Biochemist: The target is thioredoxin 1 from Aquitalea magnusonii, with this sequence: MAFNSTFTPQDQEATAEQLASERGWLLLEFGAPWCAHCQAAQPLLAAAMQAHPQLAHRKIEDGKGRRLGRTFAVKLWPTLILLRDGQEAGRLVRPDNAAAIRQLLDQATANS

The starting binder is a nanobody: QVQLVQSGGGLVQAGGSLRLSCAASVRLYDDIIVGWYRQAPGKQRELVADIDSDGDTFYADSGKGRFTISRDNAKNTVYLQMNRLKPEDTAVYYCHAFVFDDEDFNAWGQGTQVTVSS

Predicted starting complex, target first:
Amino acid sequence: MAFNSTFTPQDQEATAEQLASERGWLLLEFGAPWCAHCQAAQPLLAAAMQAHPQLAHRKIEDGKGRRLGRTFAVKLWPTLILLRDGQEAGRLVRPDNAAAIRQLLDQATANS
Amino acid sequence: QVQLVQSGGGLVQAGGSLRLSCAASVRLYDDIIVGWYRQAPGKQRELVADIDSDGDTFYADSGKGRFTISRDNAKNTVYLQMNRLKPEDTAVYYCHAFVFDDEDFNAWGQGTQVTVSS
């Protein structure tokens, strides 16, 4: 699955336990619809993901009452977290350029 | 400038209880999230529990069922009640306050040692 521009509905979100047991590379994007940094980052993330069309991507709303953001200790939006086999391989907080995002995602290309 | 002052740590035997306190220098209103993190030697700091202004709580698996977070708005204080303590709960515990997506509201308490002997 390629770049997602839409937040996963809350009732369709994976649990922390499910994410921990998933194999392969997965990009988590935590944010909120009203978040200006999140909106500014969307074209940057979309551009970086063009080189990673096979990388799974889940866009997750964070905030009051949202458990996944708490599990990953997300505080600022957007926060990008790259997982490998359920383990955090890296993260970026409030990225402001596509090159930084691409460098994070290139870990998934390096050995898959 | 938000300051968080912690108290309540110490040495306790396994199976015992401790109550940690975190008092804030400003009113804990609105969107302020207060949580407890812990860091054992050689490990990364991990979230234990947090609570929002409405009293909604989150508990990490490590203390779930044994730890209870609560807040007393009149005293600007958040508590972590830790029951049935185990040696693996030994760590420095940090109180933390933040507001979602607010870079400027991010405060840590000084840390308190909790040691659980077998």

How does it sit?

Structural biologist: Every structure and binding effect here is computed, not measured, and numbering runs sequentially along each chain. In the binder's CDR2, Asp50 and Asp54 form salt bridges with target Arg70 and Lys64, while Phe58 rests on Arg70 and Thr71. In CDR3, His96 and Phe98 lie against target Lys75, and Phe100 against Gly63, Arg70 and Trp77. Binder Asp101 hydrogen-bonds to the target's backbone and, like Glu103, pairs with its Arg94.

Biochemist: With threonine in place of Asp50 and glutamine in place of Glu103, is the binder stronger or weaker?

Structural biologist: Much weaker, by prediction, with no reliable pose. The mutations remove the charges that paired with target Arg70 and Arg94, but their effects can't be separated.

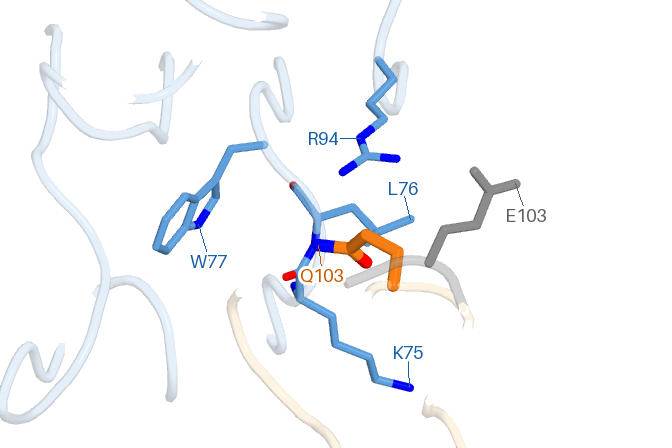
Glutamine in place of Glu103, overlaid on the earlier pose near Arg94, with the old side chain gray, the new orange and target residues blue. Here and below, any dashes link polar atoms that lie close in one sampled model; the discussion ignores those that don't recur across predictions.

Biochemist: Any penalty from serine in place of Asp102?

Structural biologist: Yes, a predicted penalty. This CDR3 aspartate only grazes target Leu76 and Arg94, and serine grazes Lys75 and Leu76, so the contacts don't explain it.

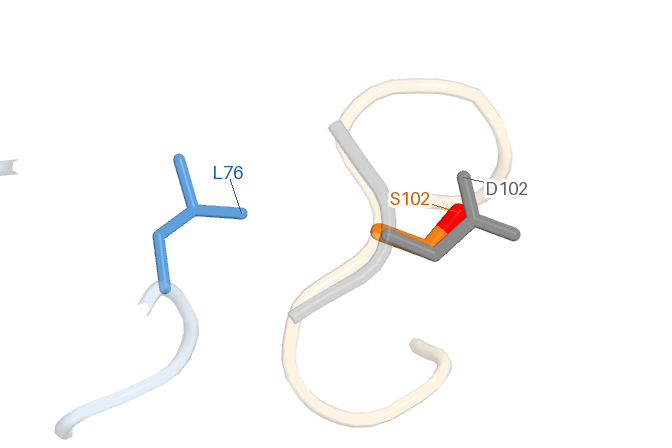
Serine in place of Asp102, near target Leu76.

Biochemist: True or false: glycine in place of Asp101 strengthens binding.

Structural biologist: False; predicted binding falls sharply, and no pose is convincing. The aspartate hydrogen-bonds to the backbone of target Lys75, Trp77 and Arg94, lies against Trp77 and pairs with Arg94's charge. Glycine offers no side chain and probably loosens the loop too.

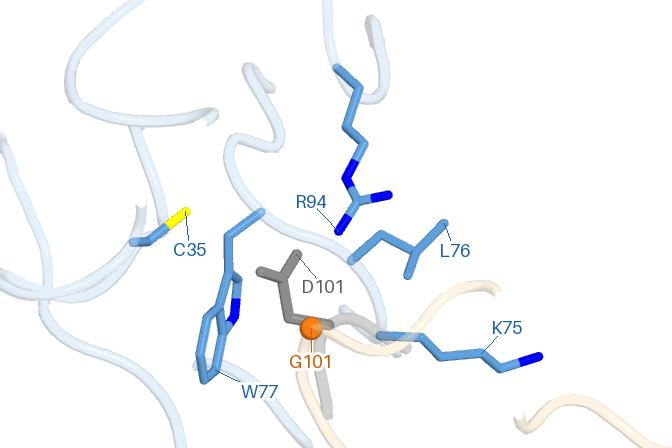
Glycine in place of Asp101, near target Lys75, Trp77 and Arg94.

Biochemist: Could leucine in place of Glu103 boost affinity?

Structural biologist: No, it is predicted to reduce it. Leucine gives up the salt bridge to target Arg94 and settles against Leu76, apparently too little compensation in this design.

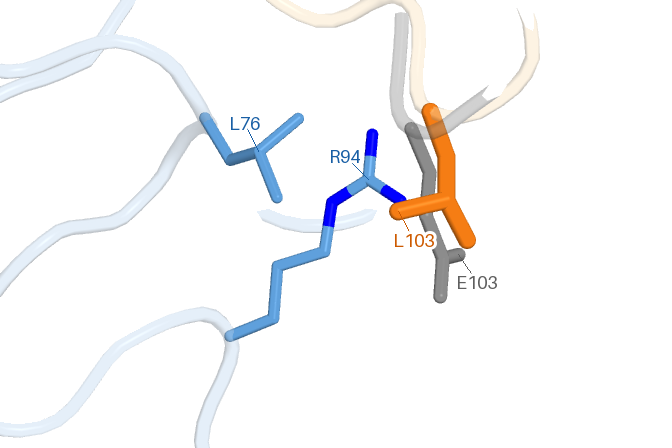
Leucine in place of Glu103, near target Leu76 and Arg94.

Biochemist: Is the interaction likely to be reinforced by valine in place of Phe58?

Structural biologist: Yes, reinforced in the model, and this becomes the running best. Valine keeps the contacts with target Arg70 and Thr71 and adds Arg67. Binder Asp50, Asp52 and Asp56 all gain interactions with Arg70, though Asp54 stops packing against Lys64. The smaller side chain may let CDR2 settle closer to the target's helix.

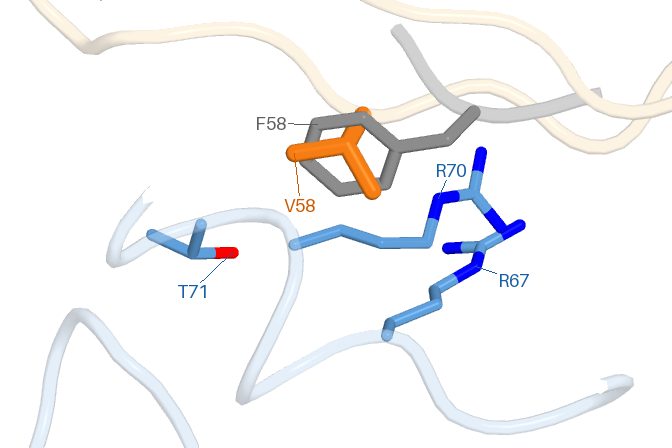
Valine in place of Phe58, near target Arg67, Arg70 and Thr71.

Biochemist: Stronger or weaker with phenylalanine in place of Val58 and tyrosine in place of Phe100?

Structural biologist: Far weaker, as computed. Position 58 loses target Arg67, although binder Thr57 gains a hydrogen bond there. Tyrosine keeps Gly63 and Trp77 but loses Asp62 and Arg70. Restoring Phe58 undoes the earlier gain, and the added hydroxyl may fit poorly as well.

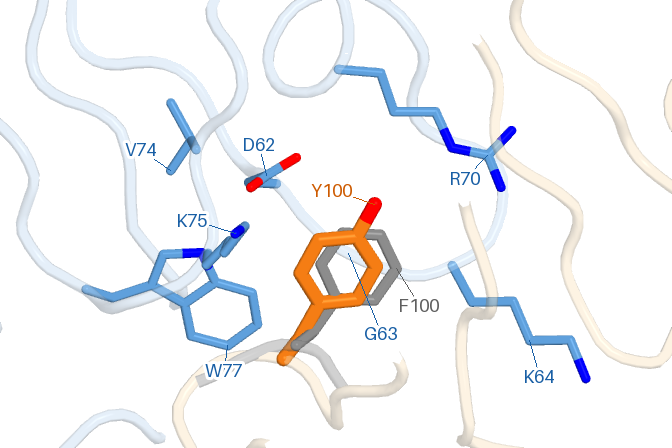
Tyrosine in place of Phe100, near target Asp62, Gly63, Arg70 and Trp77.

Biochemist: Does glutamine in place of His96 carry a penalty?

Structural biologist: None is predicted, and no bonus either. Glutamine still lies against target Lys75 and adds a hydrogen bond to it, so an amide seems an adequate substitute. The running best keeps histidine.

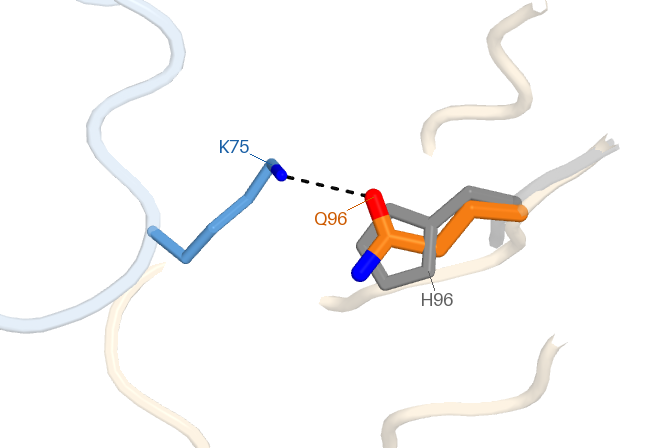
Glutamine in place of His96, near target Lys75.

Biochemist: True or false: serine in place of Asp56 improves binding.

Structural biologist: False; modelled binding is much weaker. This CDR2 aspartate forms salt bridges with target Arg67 and Arg70, whereas serine just brushes Arg67. Binder Tyr37 also loses its hydrogen bond to Lys75. A negative charge between those arginines looks important.

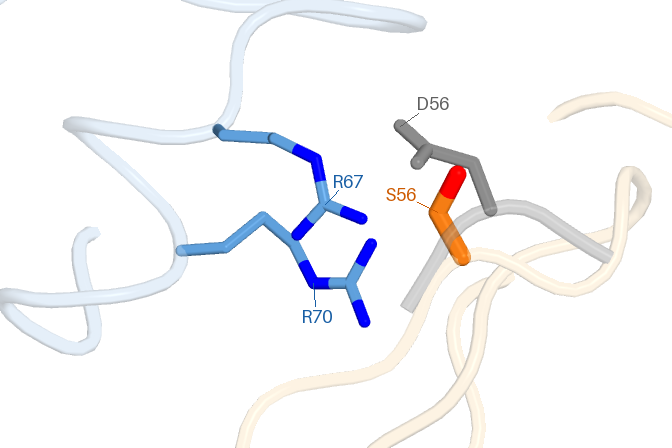
Serine in place of Asp56, near target Arg67 and Arg70.

Biochemist: Could asparagine in place of Tyr29 raise affinity?

Structural biologist: No, it is expected to stay level. Neither residue at this CDR1 position makes lasting contact with the target.

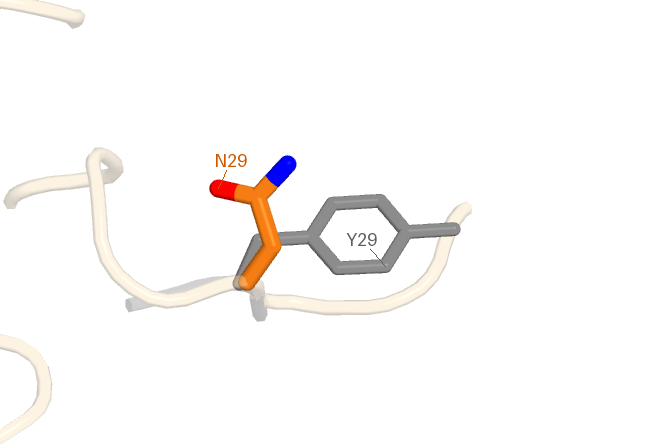
Asparagine in place of Tyr29, with no target residue close enough to show.

Biochemist: Would serine in place of both Asp50 and Phe100 reinforce the interaction?

Structural biologist: No, the prediction has it undermined. Ser50 hardly reaches target Arg70, and Ser100 keeps only Trp77. Binder Asp52 and Asp56 lose salt bridges to Arg70 and Arg67, respectively. New contacts from binder Ile33, Ser53 and Thr57 apparently can't compensate, and neither mutation can be blamed alone.

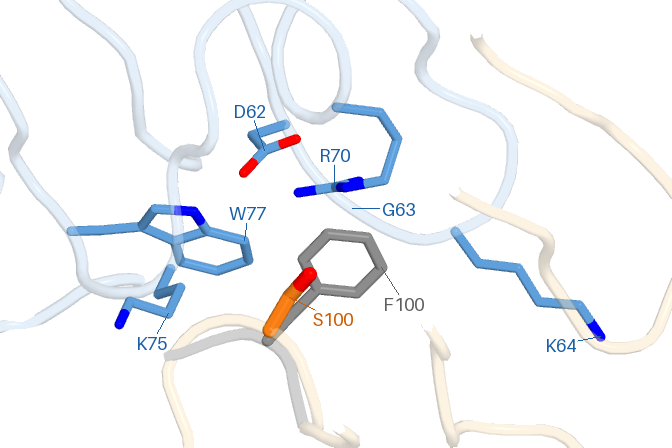
Serine in place of Phe100, near target Asp62, Gly63, Arg70 and Trp77.

Biochemist: Would you call the variant with tryptophan in place of Phe98 stronger or weaker?

Structural biologist: Stronger, by prediction, and it becomes the running best, keeping Val58. Phenylalanine lies against target Lys75, while the larger indole reaches Arg70 as well. A broad aromatic face plausibly suits these long, positively charged side chains.

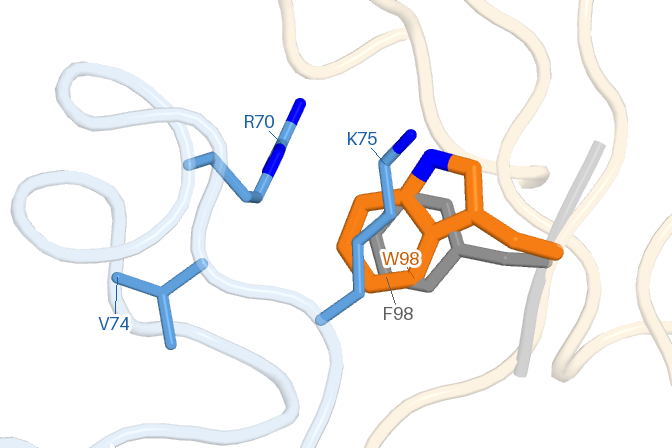
Tryptophan in place of Phe98, near target Arg70, Val74 and Lys75.

Biochemist: Any cost to valine in place of Ile51?

Structural biologist: No computed cost, and no gain. Either residue at this CDR2 position only skims target Arg70, so the missing methyl group probably matters little.

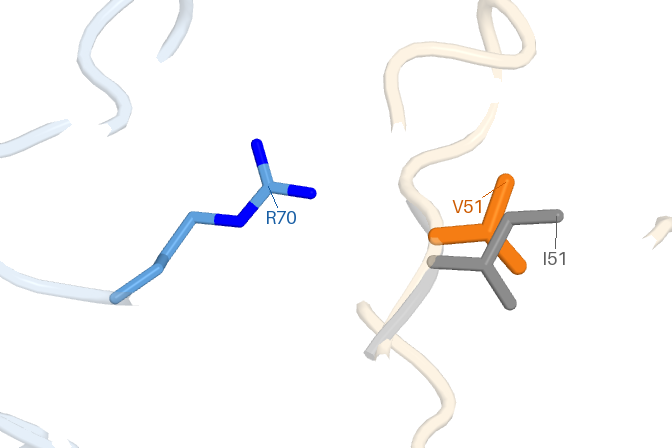
Valine in place of Ile51, near target Arg70.

Biochemist: True or false: leucine in place of Val58, with serine in place of Asp102, strengthens binding.

Structural biologist: False; predicted binding drops steeply. Leucine holds target Arg70 but loses Arg67 and Thr71, suggesting that valine's compact shape fits better. Position 102 still grazes Lys75 and Leu76, but serine there was unfavorable alone, so both may contribute.

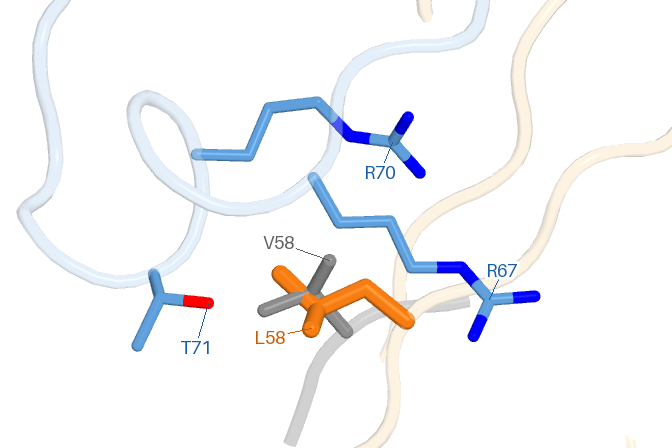
Leucine in place of Val58, near target Arg67, Arg70 and Thr71.

Biochemist: Could phenylalanine in place of Glu103 boost binding?

Structural biologist: No, it stays about level in the model. The ring keeps the contact with target Leu76 and gives up the Arg94 salt bridge. That bridge seems dispensable here, although leucine fared worse in the starting design; the contacts don't explain the difference.

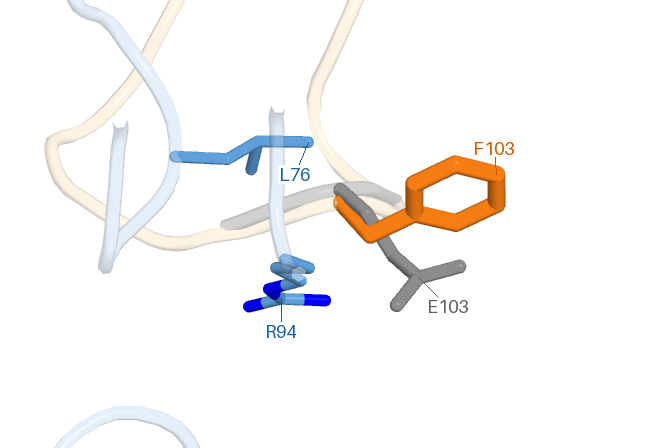
Phenylalanine in place of Glu103, near target Leu76 and Arg94.

Biochemist: Is phenylalanine in place of Asp101 likely to reinforce the interaction?

Structural biologist: No, it is predicted to undermine it severely, leaving no dependable pose. A ring can't reproduce the carboxylate's bonds to target Trp77 and Arg94. Together with the glycine result, that suggests this site needs aspartate's small, charged side chain.

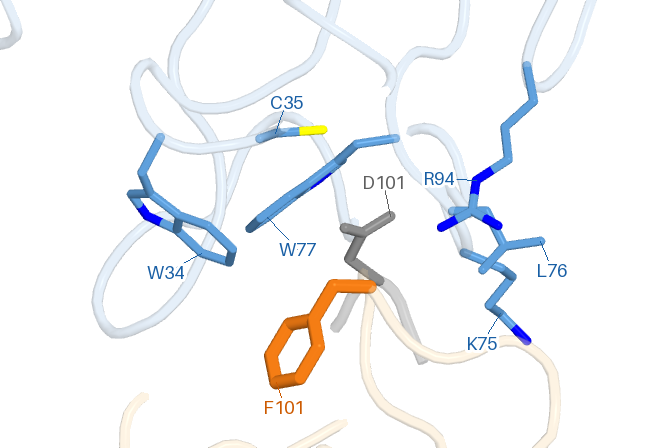
Phenylalanine in place of Asp101, near target Lys75, Trp77 and Arg94.

Biochemist: Stronger or weaker with asparagine in place of Asp102?

Structural biologist: Neither; predicted binding is comparable, with the same glancing contacts to target Lys75 and Leu76. Since asparagine is tolerated and serine was not, shape may matter more than charge here.

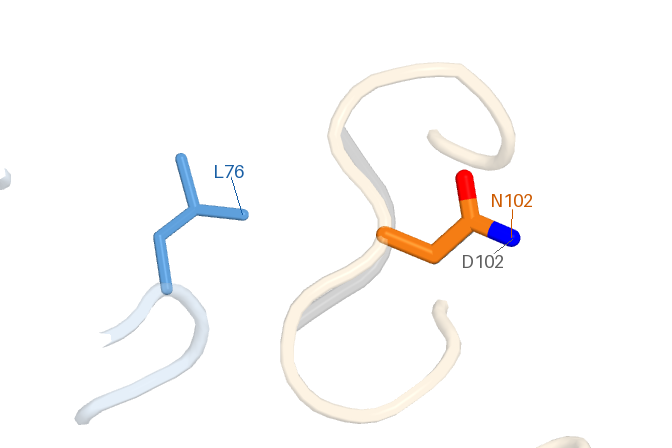
Asparagine in place of Asp102, near target Leu76.

Biochemist: Any penalty from asparagine in place of His96 plus proline in place of Glu103?

Structural biologist: None; it's a predicted bonus, and both join the running best. Asn96 hydrogen-bonds to target Lys75, as histidine does by this stage, but no longer packs against it. Proline stays on Leu76 and trades the Arg94 salt bridge for packing. Binder Asn106 gains a hydrogen bond to Lys75, while Tyr37 loses its own and Asp101 loses its backbone bond with Arg94. Proline may stiffen CDR3 helpfully, but the credit belongs to the pair.

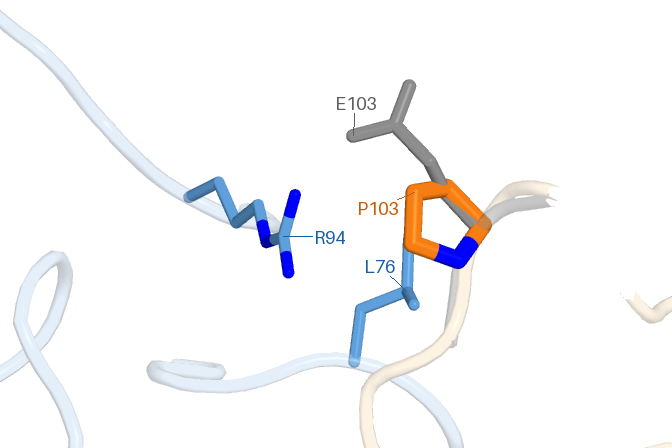
Proline in place of Glu103, near target Leu76 and Arg94.

Biochemist: True or false: alanine in place of Thr57 tightens binding.

Structural biologist: False; computed binding is essentially unchanged. Both residues sit in CDR2 at the fringe of target Arg67 and Arg70, so threonine's hydroxyl seems to add little.

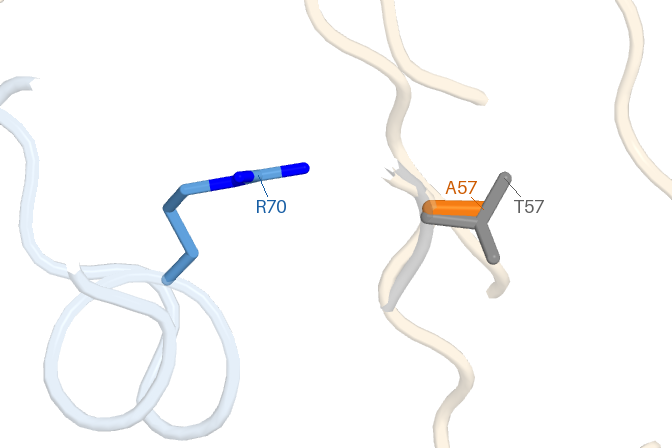
Alanine in place of Thr57, near target Arg70.

Biochemist: Could serine in place of Asp50 and tryptophan in place of Phe100 boost affinity?

Structural biologist: No, they are predicted to reduce it greatly. Serine hydrogen-bonds to target Arg70 but forfeits the salt bridge. Trp100 gains Lys64 while losing Asp62 and Arg70. Binder Trp98 also slips off Arg70, though Leu47 picks up target Ala73. The weakened hold on Arg70 is a plausible cause, with neither mutation isolated.

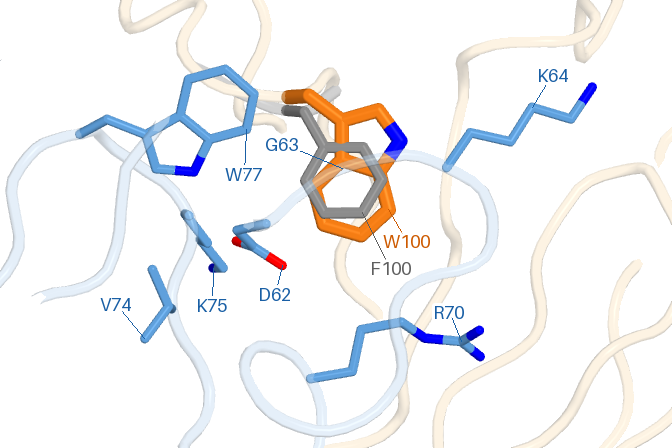
Tryptophan in place of Phe100, near target Asp62, Lys64, Arg70 and Trp77.

Biochemist: Which design comes out best overall?

Structural biologist: The one carrying Val58, Asn96, Trp98 and Pro103. It has a confidently modelled interface and is predicted to bind far better than the start.

Its sequence is: QVQLVQSGGGLVQAGGSLRLSCAASVRLYDDIIVGWYRQAPGKQRELVADIDSDGDTVYADSGKGRFTISRDNAKNTVYLQMNRLKPEDTAVYYCNAWVFDDPDFNAWGQGTQVTVSS

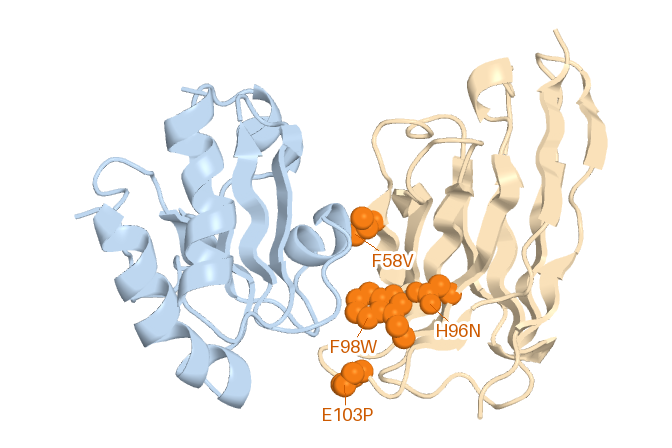
The final complex, with the target pale blue, the binder pale orange and side chains that differ from the start as orange spheres.

Biochemist: So what does this target want from a binder?

Structural biologist: The predictions favor an acidic CDR2 facing the target's basic patch: Asp50, Asp52 and Asp56 around Arg70, with Asp56 also reaching Arg67 and Asp54 pairing with Lys64. Beside them, compact Val58 fits against the helix.

In CDR3, they favor Trp98 across target Arg70 and Lys75, Phe100 among Asp62, Gly63, Arg70 and Trp77, and Asp101 bonded to Lys75, Trp77 and Arg94. A polar residue at 96 serves Lys75, and Asn96 does well together with Pro103, which rests on Leu76 and Arg94. Binder positions 29, 51 and 57 tolerate the mutations tried.

They argue against replacing Asp56 or Asp101, larger side chains at 58, serine at 102 and leucine at 103. Asp50 and Phe100 also look worth keeping, though each was only ever changed alongside another mutation.